# Reshaping a minibinder for a NifU family protein

Our target is the SUF system NifU family Fe-S cluster assembly protein from Aliikangiella.

Target sequence: MSLKQLYQQTIKQHSQSPIGANAQFTPTHQAEGYNPSCGDELDIYLQLEPTKSASTTQIKAIGFHSDACAICTASASMLCEHSEGKTVEELQKCVDDLSISIKNRTTLSESLCTSSPLNCLTAVSAYPSRINCALLPWQTLGRALQTAQKSTQS

Starting minibinder: DEEREEFMQEMLAVLEELGPEAAEEFRRKMREFMEEVRGKGLSRREKEDRIFFMFLDFIEEVENN

Predicted starting complex, target first:
Amino acid sequence: MSLKQLYQQTIKQHSQSPIGANAQFTPTHQAEGYNPSCGDELDIYLQLEPTKSASTTQIKAIGFHSDACAICTASASMLCEHSEGKTVEELQKCVDDLSISIKNRTTLSESLCTSSPLNCLTAVSAYPSRINCALLPWQTLGRALQTAQKSTQS
Amino acid sequence: DEEREEFMQEMLAVLEELGPEAAEEFRRKMREFMEEVRGKGLSRREKEDRIFFMFLDFIEEVENN
């Protein structure tokens, strides 16, 4: 099985059985995303829990609702899968790295976001009209996380 | 709507790099699909998604030959 075949299978699986879709929990943070170019809409919602470390907060639960194309839905599913067990800091770095990689048509850096499923999203750069579909969930997560950073201290 | 047509052309451009016969064959498969689903109540997005999955499957077939 070629790397391209693996990427295809990964996108189809995530689109058809999306991880985190309509997950049931009481969220602490939420953001909405809309892509006017393709009409995709989604909400990313999550529970953050502080750790005992100062400034460290991690994902307890994450989910989404979407009315979106297969590429956006697959991207949101990979986002939910990747976010499990990550700190807010790790996720913000990943949002930035993935956005840069897709827009510049490069592979993900060796640093933080080298997960196999996320690499398949960089292949979307071959379809410029769909780049924003792939980015929307990650940009929406970035907005939700920014709200969390304001609320962690008294 | 213009974004949808751009995506279709982007997919066909990828196929043209594999060979002009591949692009022609995929256009035929796409026309057959659209006729098959005519009047079946599929949303525009559902049709576009299925065409994309057909495209990915087709690339796999072409590359395996």

Every structure and every verdict on binding here is a prediction, untested by experiment.

## 1. Glu48Gly/Phe52Ser

We begin on the binder's third helix, where Glu48 grazes the target's Arg130 and Phe52 rests against its Ile71. The variant ranks far worse than the start, and no reliable complex emerges. Serine probably leaves a hydrophobic patch uncovered, while glycine may loosen the helix.

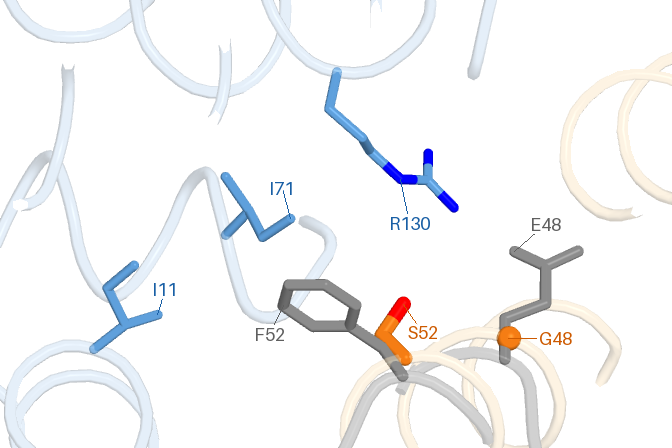
Phe52Ser and Glu48Gly near the target's Ile11, Ile71 and Arg130, with old side chains gray, new ones orange and target residues blue. Each close-up shows one of several predicted models, with close polar atoms joined by dashes; some don't hold up in repeat predictions, and the text doesn't count them.

## 2. Glu10Gln/Phe52Trp/Glu60Leu

Glu10, on the binder's first helix, lies along target residues Tyr127 to Ser129, hydrogen-bonding to the serine's backbone and side chain. Phe52 touches the target's Ile71, and Glu60 its Gln5. Predicted binding is weaker. Yet Gln10 keeps the hydrogen bonds, Trp52 adds the target's Tyr127, and Leu60 stays put, so the contacts offer little explanation.

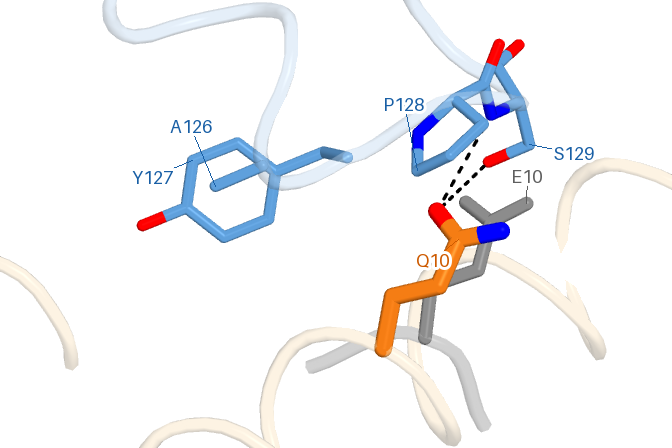
Glu10Gln beside the target's Tyr127, Pro128 and Ser129.

## 3. Glu10Asp/Val14Ala/Arg45Asn

Along with Glu10, we replace Val14, which touches the target's Tyr127, and Arg45, which forms salt bridges with its Asp40 and Asp67. By the score, this variant is far inferior. Asp10 retains the hydrogen bonds, but Ala14 loses contact and Asn45 only skims the surface. Short, neutral asparagine cannot pair with those acids, a likely part of the cost.

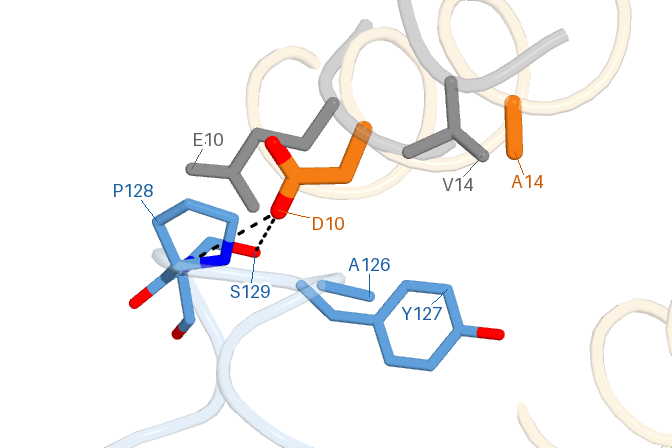
Glu10Asp and Val14Ala facing target residues Ala126 to Ser129.

## 4. Phe52Glu/Leu56Lys

Phe52 covers the target's Ile71, and one turn along, Leu56 leans on its Gln8. With both replaced, the design ranks far worse and has no dependable docking position. Burying charges where hydrophobic groups sat is presumably expensive.

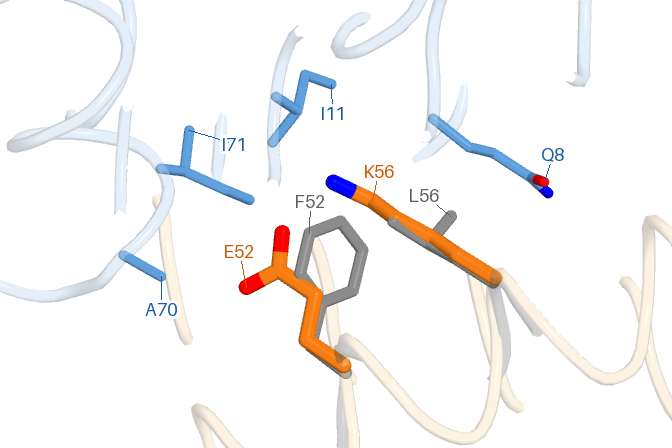
Phe52Glu and Leu56Lys, overlaid on the earlier pose, near the target's Gln8, Ile11 and Ile71.

## 5. Glu10Trp/Ile59Val

We return to Glu10, partner of the target's Ser129, and also shorten Ile59, which brushes its Gln8. The variant is predicted to bind much more weakly, with its placement uncertain. Tryptophan may be too bulky here, though trimming Ile59 could also disturb the binder's own packing.

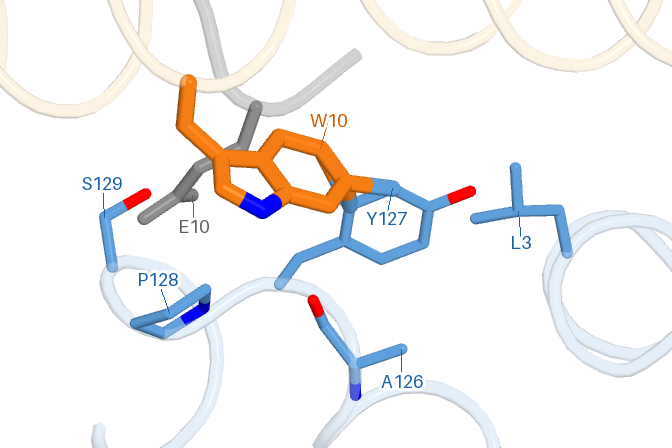
Glu10Trp beside the target's Tyr127, Pro128 and Ser129.

## 6. Phe7Arg/Leu56Gln

Phe7, on the first helix, sits against the target's Tyr127 and Arg130, while Leu56 meets its Gln8. The result ranks far worse, without a convincing complex. Arginine trades a flat, nonpolar ring for a positive charge near the target's own arginine, which plausibly repels it.

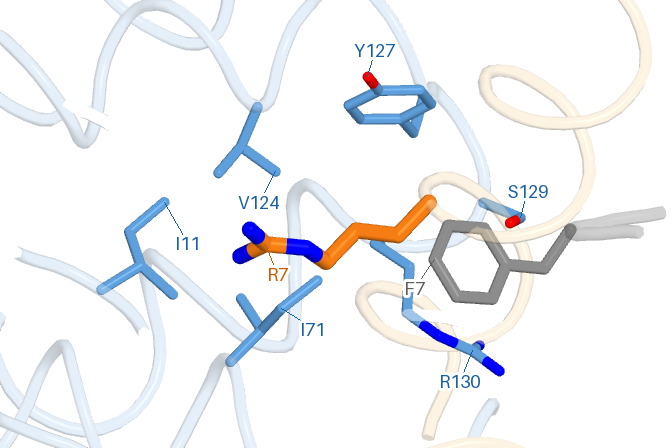
Phe7Arg, overlaid on the earlier pose, near the target's Ile71, Tyr127 and Arg130.

## 7. Lys40Ala/Phe53Tyr/Glu63Leu

Lys40 sits in a binder loop, clear of the target. On the third helix, Phe53 touches the target's Lys12 and Ala70, and Glu63 pairs with its Lys4. This variant is predicted to bind more tightly and becomes the running best.

Tyr53 keeps the ring's contacts, reaches the target's Gln16 and hydrogen-bonds to its Ser15. Ala40 makes no contact, and Leu63 gives up the salt bridge. A hydroxyl meeting a polar neighbor is the likeliest benefit, although all three replacements arrive together.

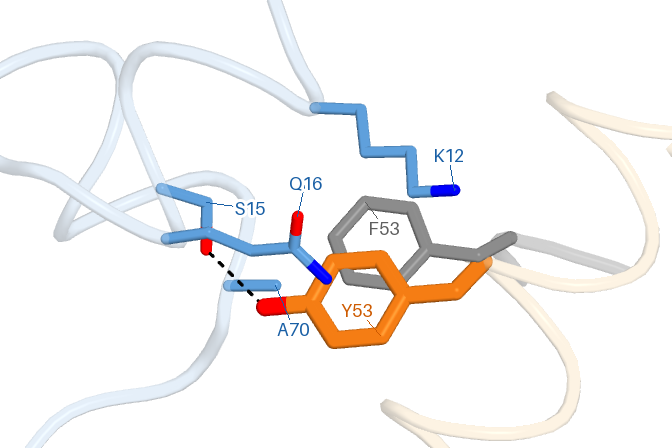
Phe53Tyr among the target's Lys12, Ser15, Gln16 and Ala70.

## 8. Asp49Thr/Tyr53His/Glu60Arg

Asp49 hydrogen-bonds to the backbone of the target's Ala70, Tyr53 to its Ser15, and Glu60 grazes its Gln9. Against the new running best, the variant is far inferior by the score, and its docking is unresolved. Threonine and histidine may both fall short of the old hydrogen-bond partners.

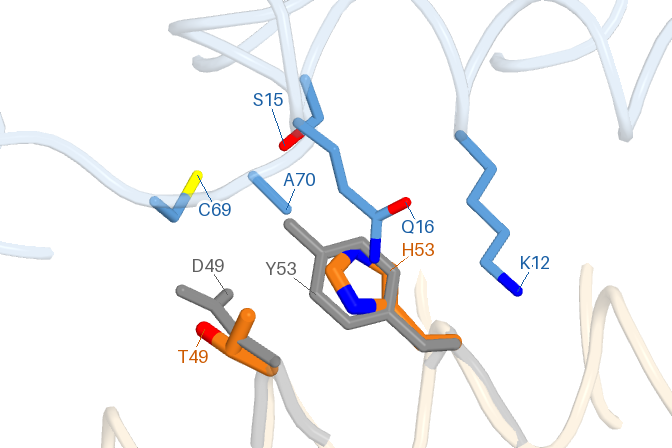
Tyr53His and Asp49Thr, overlaid on the earlier pose, near the target's Ser15, Cys69 and Ala70.

## 9. Phe7Asn/Phe55Met/Leu56Phe

Phe7 now touches the target's Ile71, Tyr127 and Arg130. Phe55 also meets that tyrosine, and Leu56 lies against the target's Gln8 and Lys12. Predicted binding is much weaker, with no trustworthy arrangement. Removing both rings from around the tyrosine probably matters, and Phe56 may add crowding.

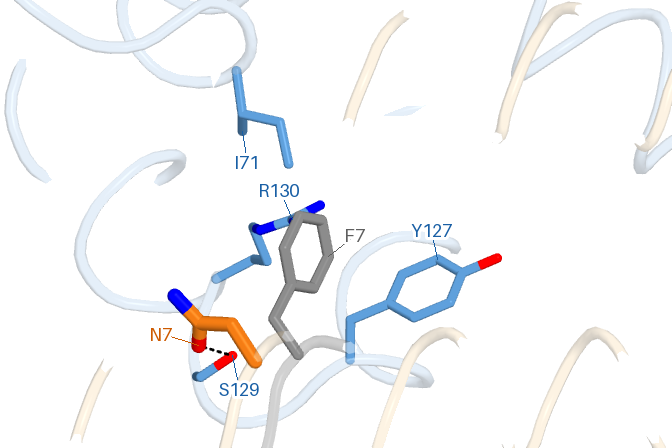
Phe7Asn near the target's Ile71, Tyr127 and Arg130.

## 10. Glu10Ser/Glu48Met

Glu10 holds the target's Ser129, and Glu48 now forms a salt bridge with its Arg130. Replacing both leaves the ranking about level, so we keep the running best.

Ser10 touches only the target's Tyr127, Met48 merely grazes the arginine, and the binder's Phe52 gains contact with the tyrosine. Apparently those hydrogen bonds and that salt bridge are dispensable, or the new packing offsets their loss.

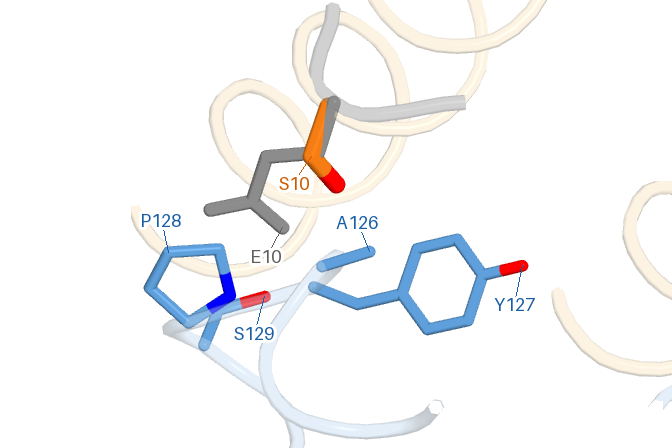
Glu10Ser facing target residues Ala126 to Ser129.

## 11. Phe7Arg/Asp49Trp

Here we replace Phe7, beside the target's Tyr127 and Arg130, and Asp49, bonded to its Ala70 backbone. The variant ranks far worse and finds no credible binding position. Beyond the possible repulsion of Arg7, tryptophan probably cannot fit where a small carboxylate approaches the backbone.

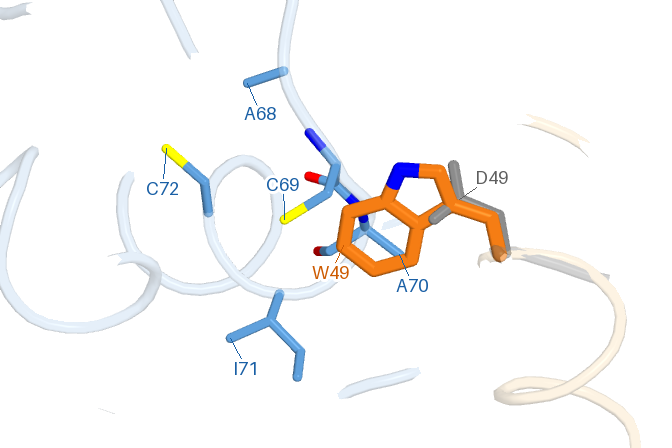
Asp49Trp, overlaid on the earlier pose, against target residues Ala68 to Cys72.

## 12. Ser43Thr/Phe55His

Ser43 is a binder loop residue with no lasting target contact, and Phe55 lies against the target's Tyr127. This variant is superior by the score, and we carry it forward.

His55 still packs against the tyrosine and now hydrogen-bonds to it. The binder's Phe52 shifts from the target's Ile11 toward that tyrosine too, while Leu56 leaves the target's Lys12. A polar ring seems to suit a partner that is both aromatic and polar, though Thr43 could contribute indirectly.

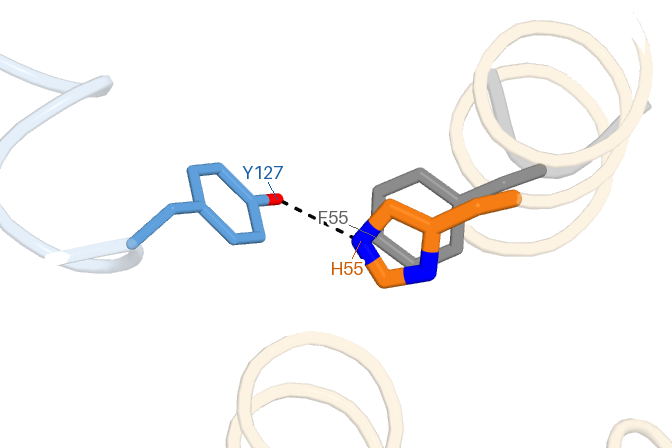
Phe55His beside the target's Tyr127.

## 13. Phe7Gln/Asn64Thr

Phe7 spans the target's Ile71, Tyr127 and Arg130, and Asn64, near the binder's end, hydrogen-bonds to its Gln5. The variant is predicted to bind more weakly. Gln7 only brushes the target's Ser129 and Arg130, Thr64 lets go, and the binder's Glu48 loses its salt bridge. Again, the missing ring is a likely cause.

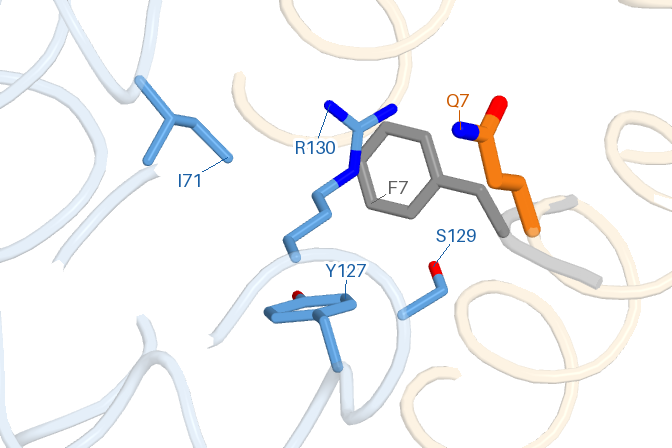
Phe7Gln near the target's Tyr127, Ser129 and Arg130.

## 14. Glu10Asn/His55Leu

Glu10 hydrogen-bonds to the target's Ser129, and His55 to its Tyr127. Changing both ranks far worse, leaving the complex ill-defined. Leucine offers neither a ring nor a hydrogen-bonding side chain. Since serine was tolerated at binder position 10, I suspect Leu55, but we cannot separate the two.

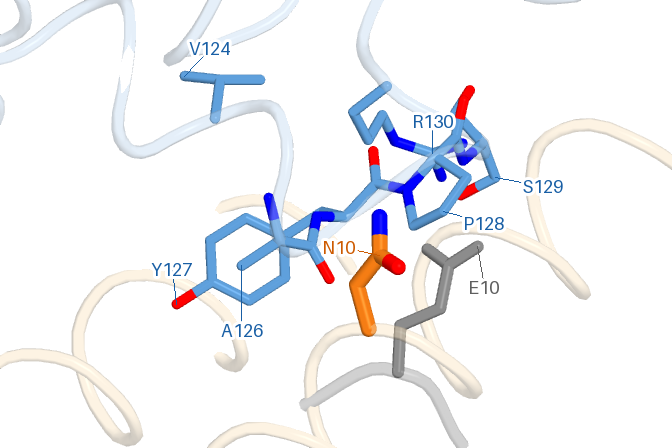
Glu10Asn, overlaid on the earlier pose, near the target's Tyr127, Ser129 and Arg130.

## 15. Leu12Val/Glu16Gly

Leu12 and Glu16 lie on the binder's first helix, and neither holds the target. Predicted binding is essentially unchanged, and the running best stays. The new residues make no contact either, which probably explains the tolerance, though the binder's Tyr53 packs less against the target's Ser15.

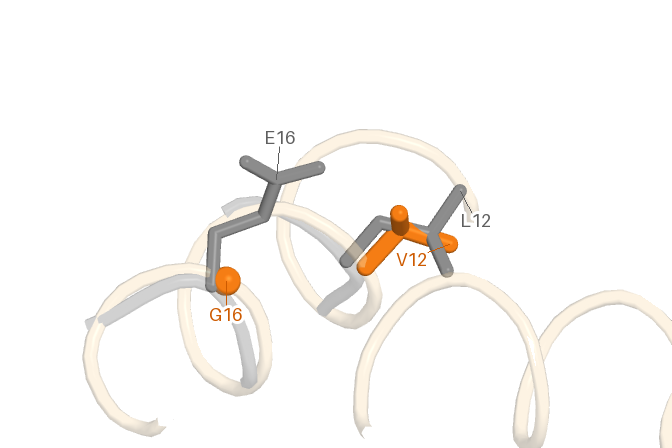
Leu12Val and Glu16Gly, with no target residue close enough to draw.

## 16. Arg45Glu/Phe52Tyr/Leu63Phe

Arg45 bridges the target's Asp40 and Asp67, Phe52 covers its Ile71 and Tyr127, and Leu63 touches its Lys4 and Gln5. By the score the variant is far inferior, and it has no reliable docked structure. Glutamate facing those aspartates should turn attraction into repulsion, and Tyr52 may bury a hydroxyl unfavorably.

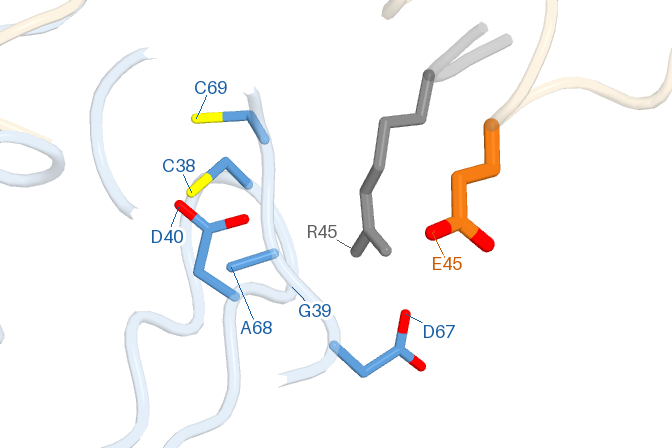
Arg45Glu, overlaid on the earlier pose, near the target's Asp40, Asp67 and Cys69.

## 17. Arg4Asn/Glu10Asp/Met11Phe

On the first helix, Arg4 grazes the target's Arg130, Glu10 bonds to its Ser129, and Met11 touches its Tyr127. The variant ranks far worse. Asn4 loses contact, but Asp10 keeps the hydrogen bonds and Phe11 still meets the tyrosine. The binder's Glu3 and Phe7 lose the target's Ser37 and Ile71, respectively. Perhaps the helix shifts, but these small changes hardly explain such a drop.

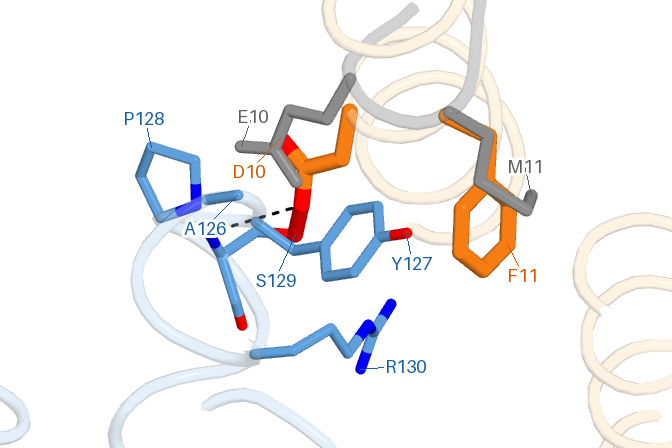
Glu10Asp and Met11Phe beside target residues Ala126 to Arg130.

## 18. Glu3Gln/Arg4Leu/Met30Gln

Glu3 touches the target's Ser37, Arg4 brushes its Arg130, and Met30, on the binder's second helix, is clear of the interface. The variant is predicted to bind more tightly and becomes the running best.

Gln3 only skims the target's Ser37 and Arg130, Leu4 and Gln30 make no lasting contact, and the binder's Met11 leaves the target's Tyr127. The contacts do not explain the gain. Removing a positive charge near the target's Arg130 might help, but Asn4 did that too in a much poorer variant, so leucine's helix-forming tendency or the accompanying replacements may matter.

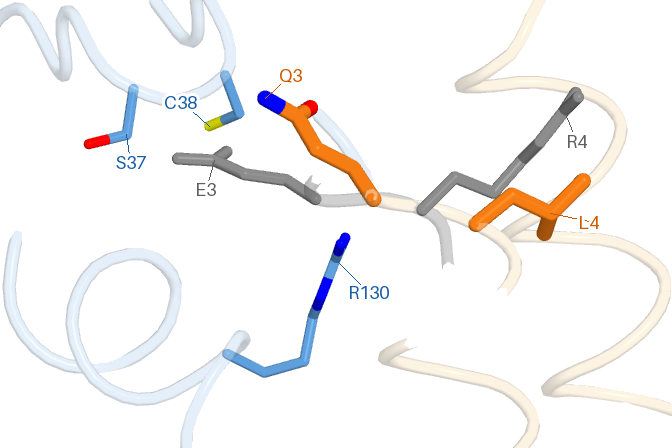
Glu3Gln and Arg4Leu near the target's Ser37, Cys38 and Arg130.

## What this target wants

The overall best combines the replacements from variants 7, 12 and 18. It ranks far better than the start, with a confidently predicted interface.

Final design: DEQLEEFMQEMLAVLEELGPEAAEEFRRKQREFMEEVRGAGLTRREKEDRIFYMHLDFIEEVLNN

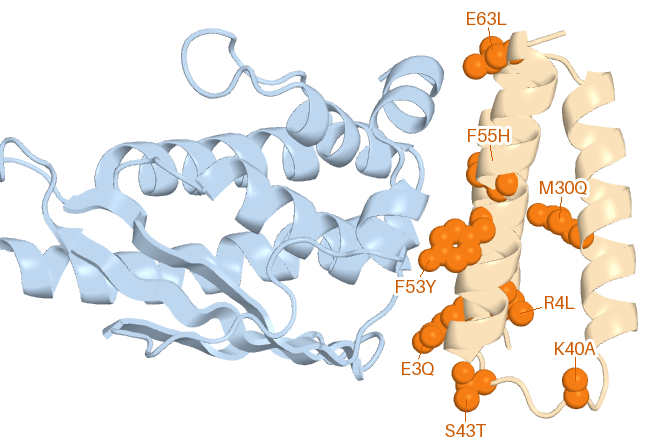
The final complex, with the target pale blue, the binder pale orange and side chains that differ from the start as orange spheres.

Because replacements came in groups, each preference is an inference. The predictions favor nonpolar cover for the target's Ile71 and Tyr127, supplied by the binder's Phe7 and Phe52, with Val14 alongside and Leu56 nearby on the third helix. They also favor rings that can hydrogen-bond: the binder's His55 to the target's Tyr127, and Tyr53 to its Ser15.

Around these, they favor a long, positive side chain at binder position 45 for the target's Asp40 and Asp67, and a small acceptor, Asp49, for its Ala70 backbone. The binder's Asp57 pairs with the target's Lys12 but was never varied. Glu10 and Glu48 are reasonable to keep, although their polar contacts appear replaceable.

The predictions argue against small or polar residues at binder positions 7 and 52, tryptophan at 10 or 49, an acid at 45, and leucine or methionine at 55. They look kindest on keeping a well-placed ring and giving it a polar group where the target offers a partner.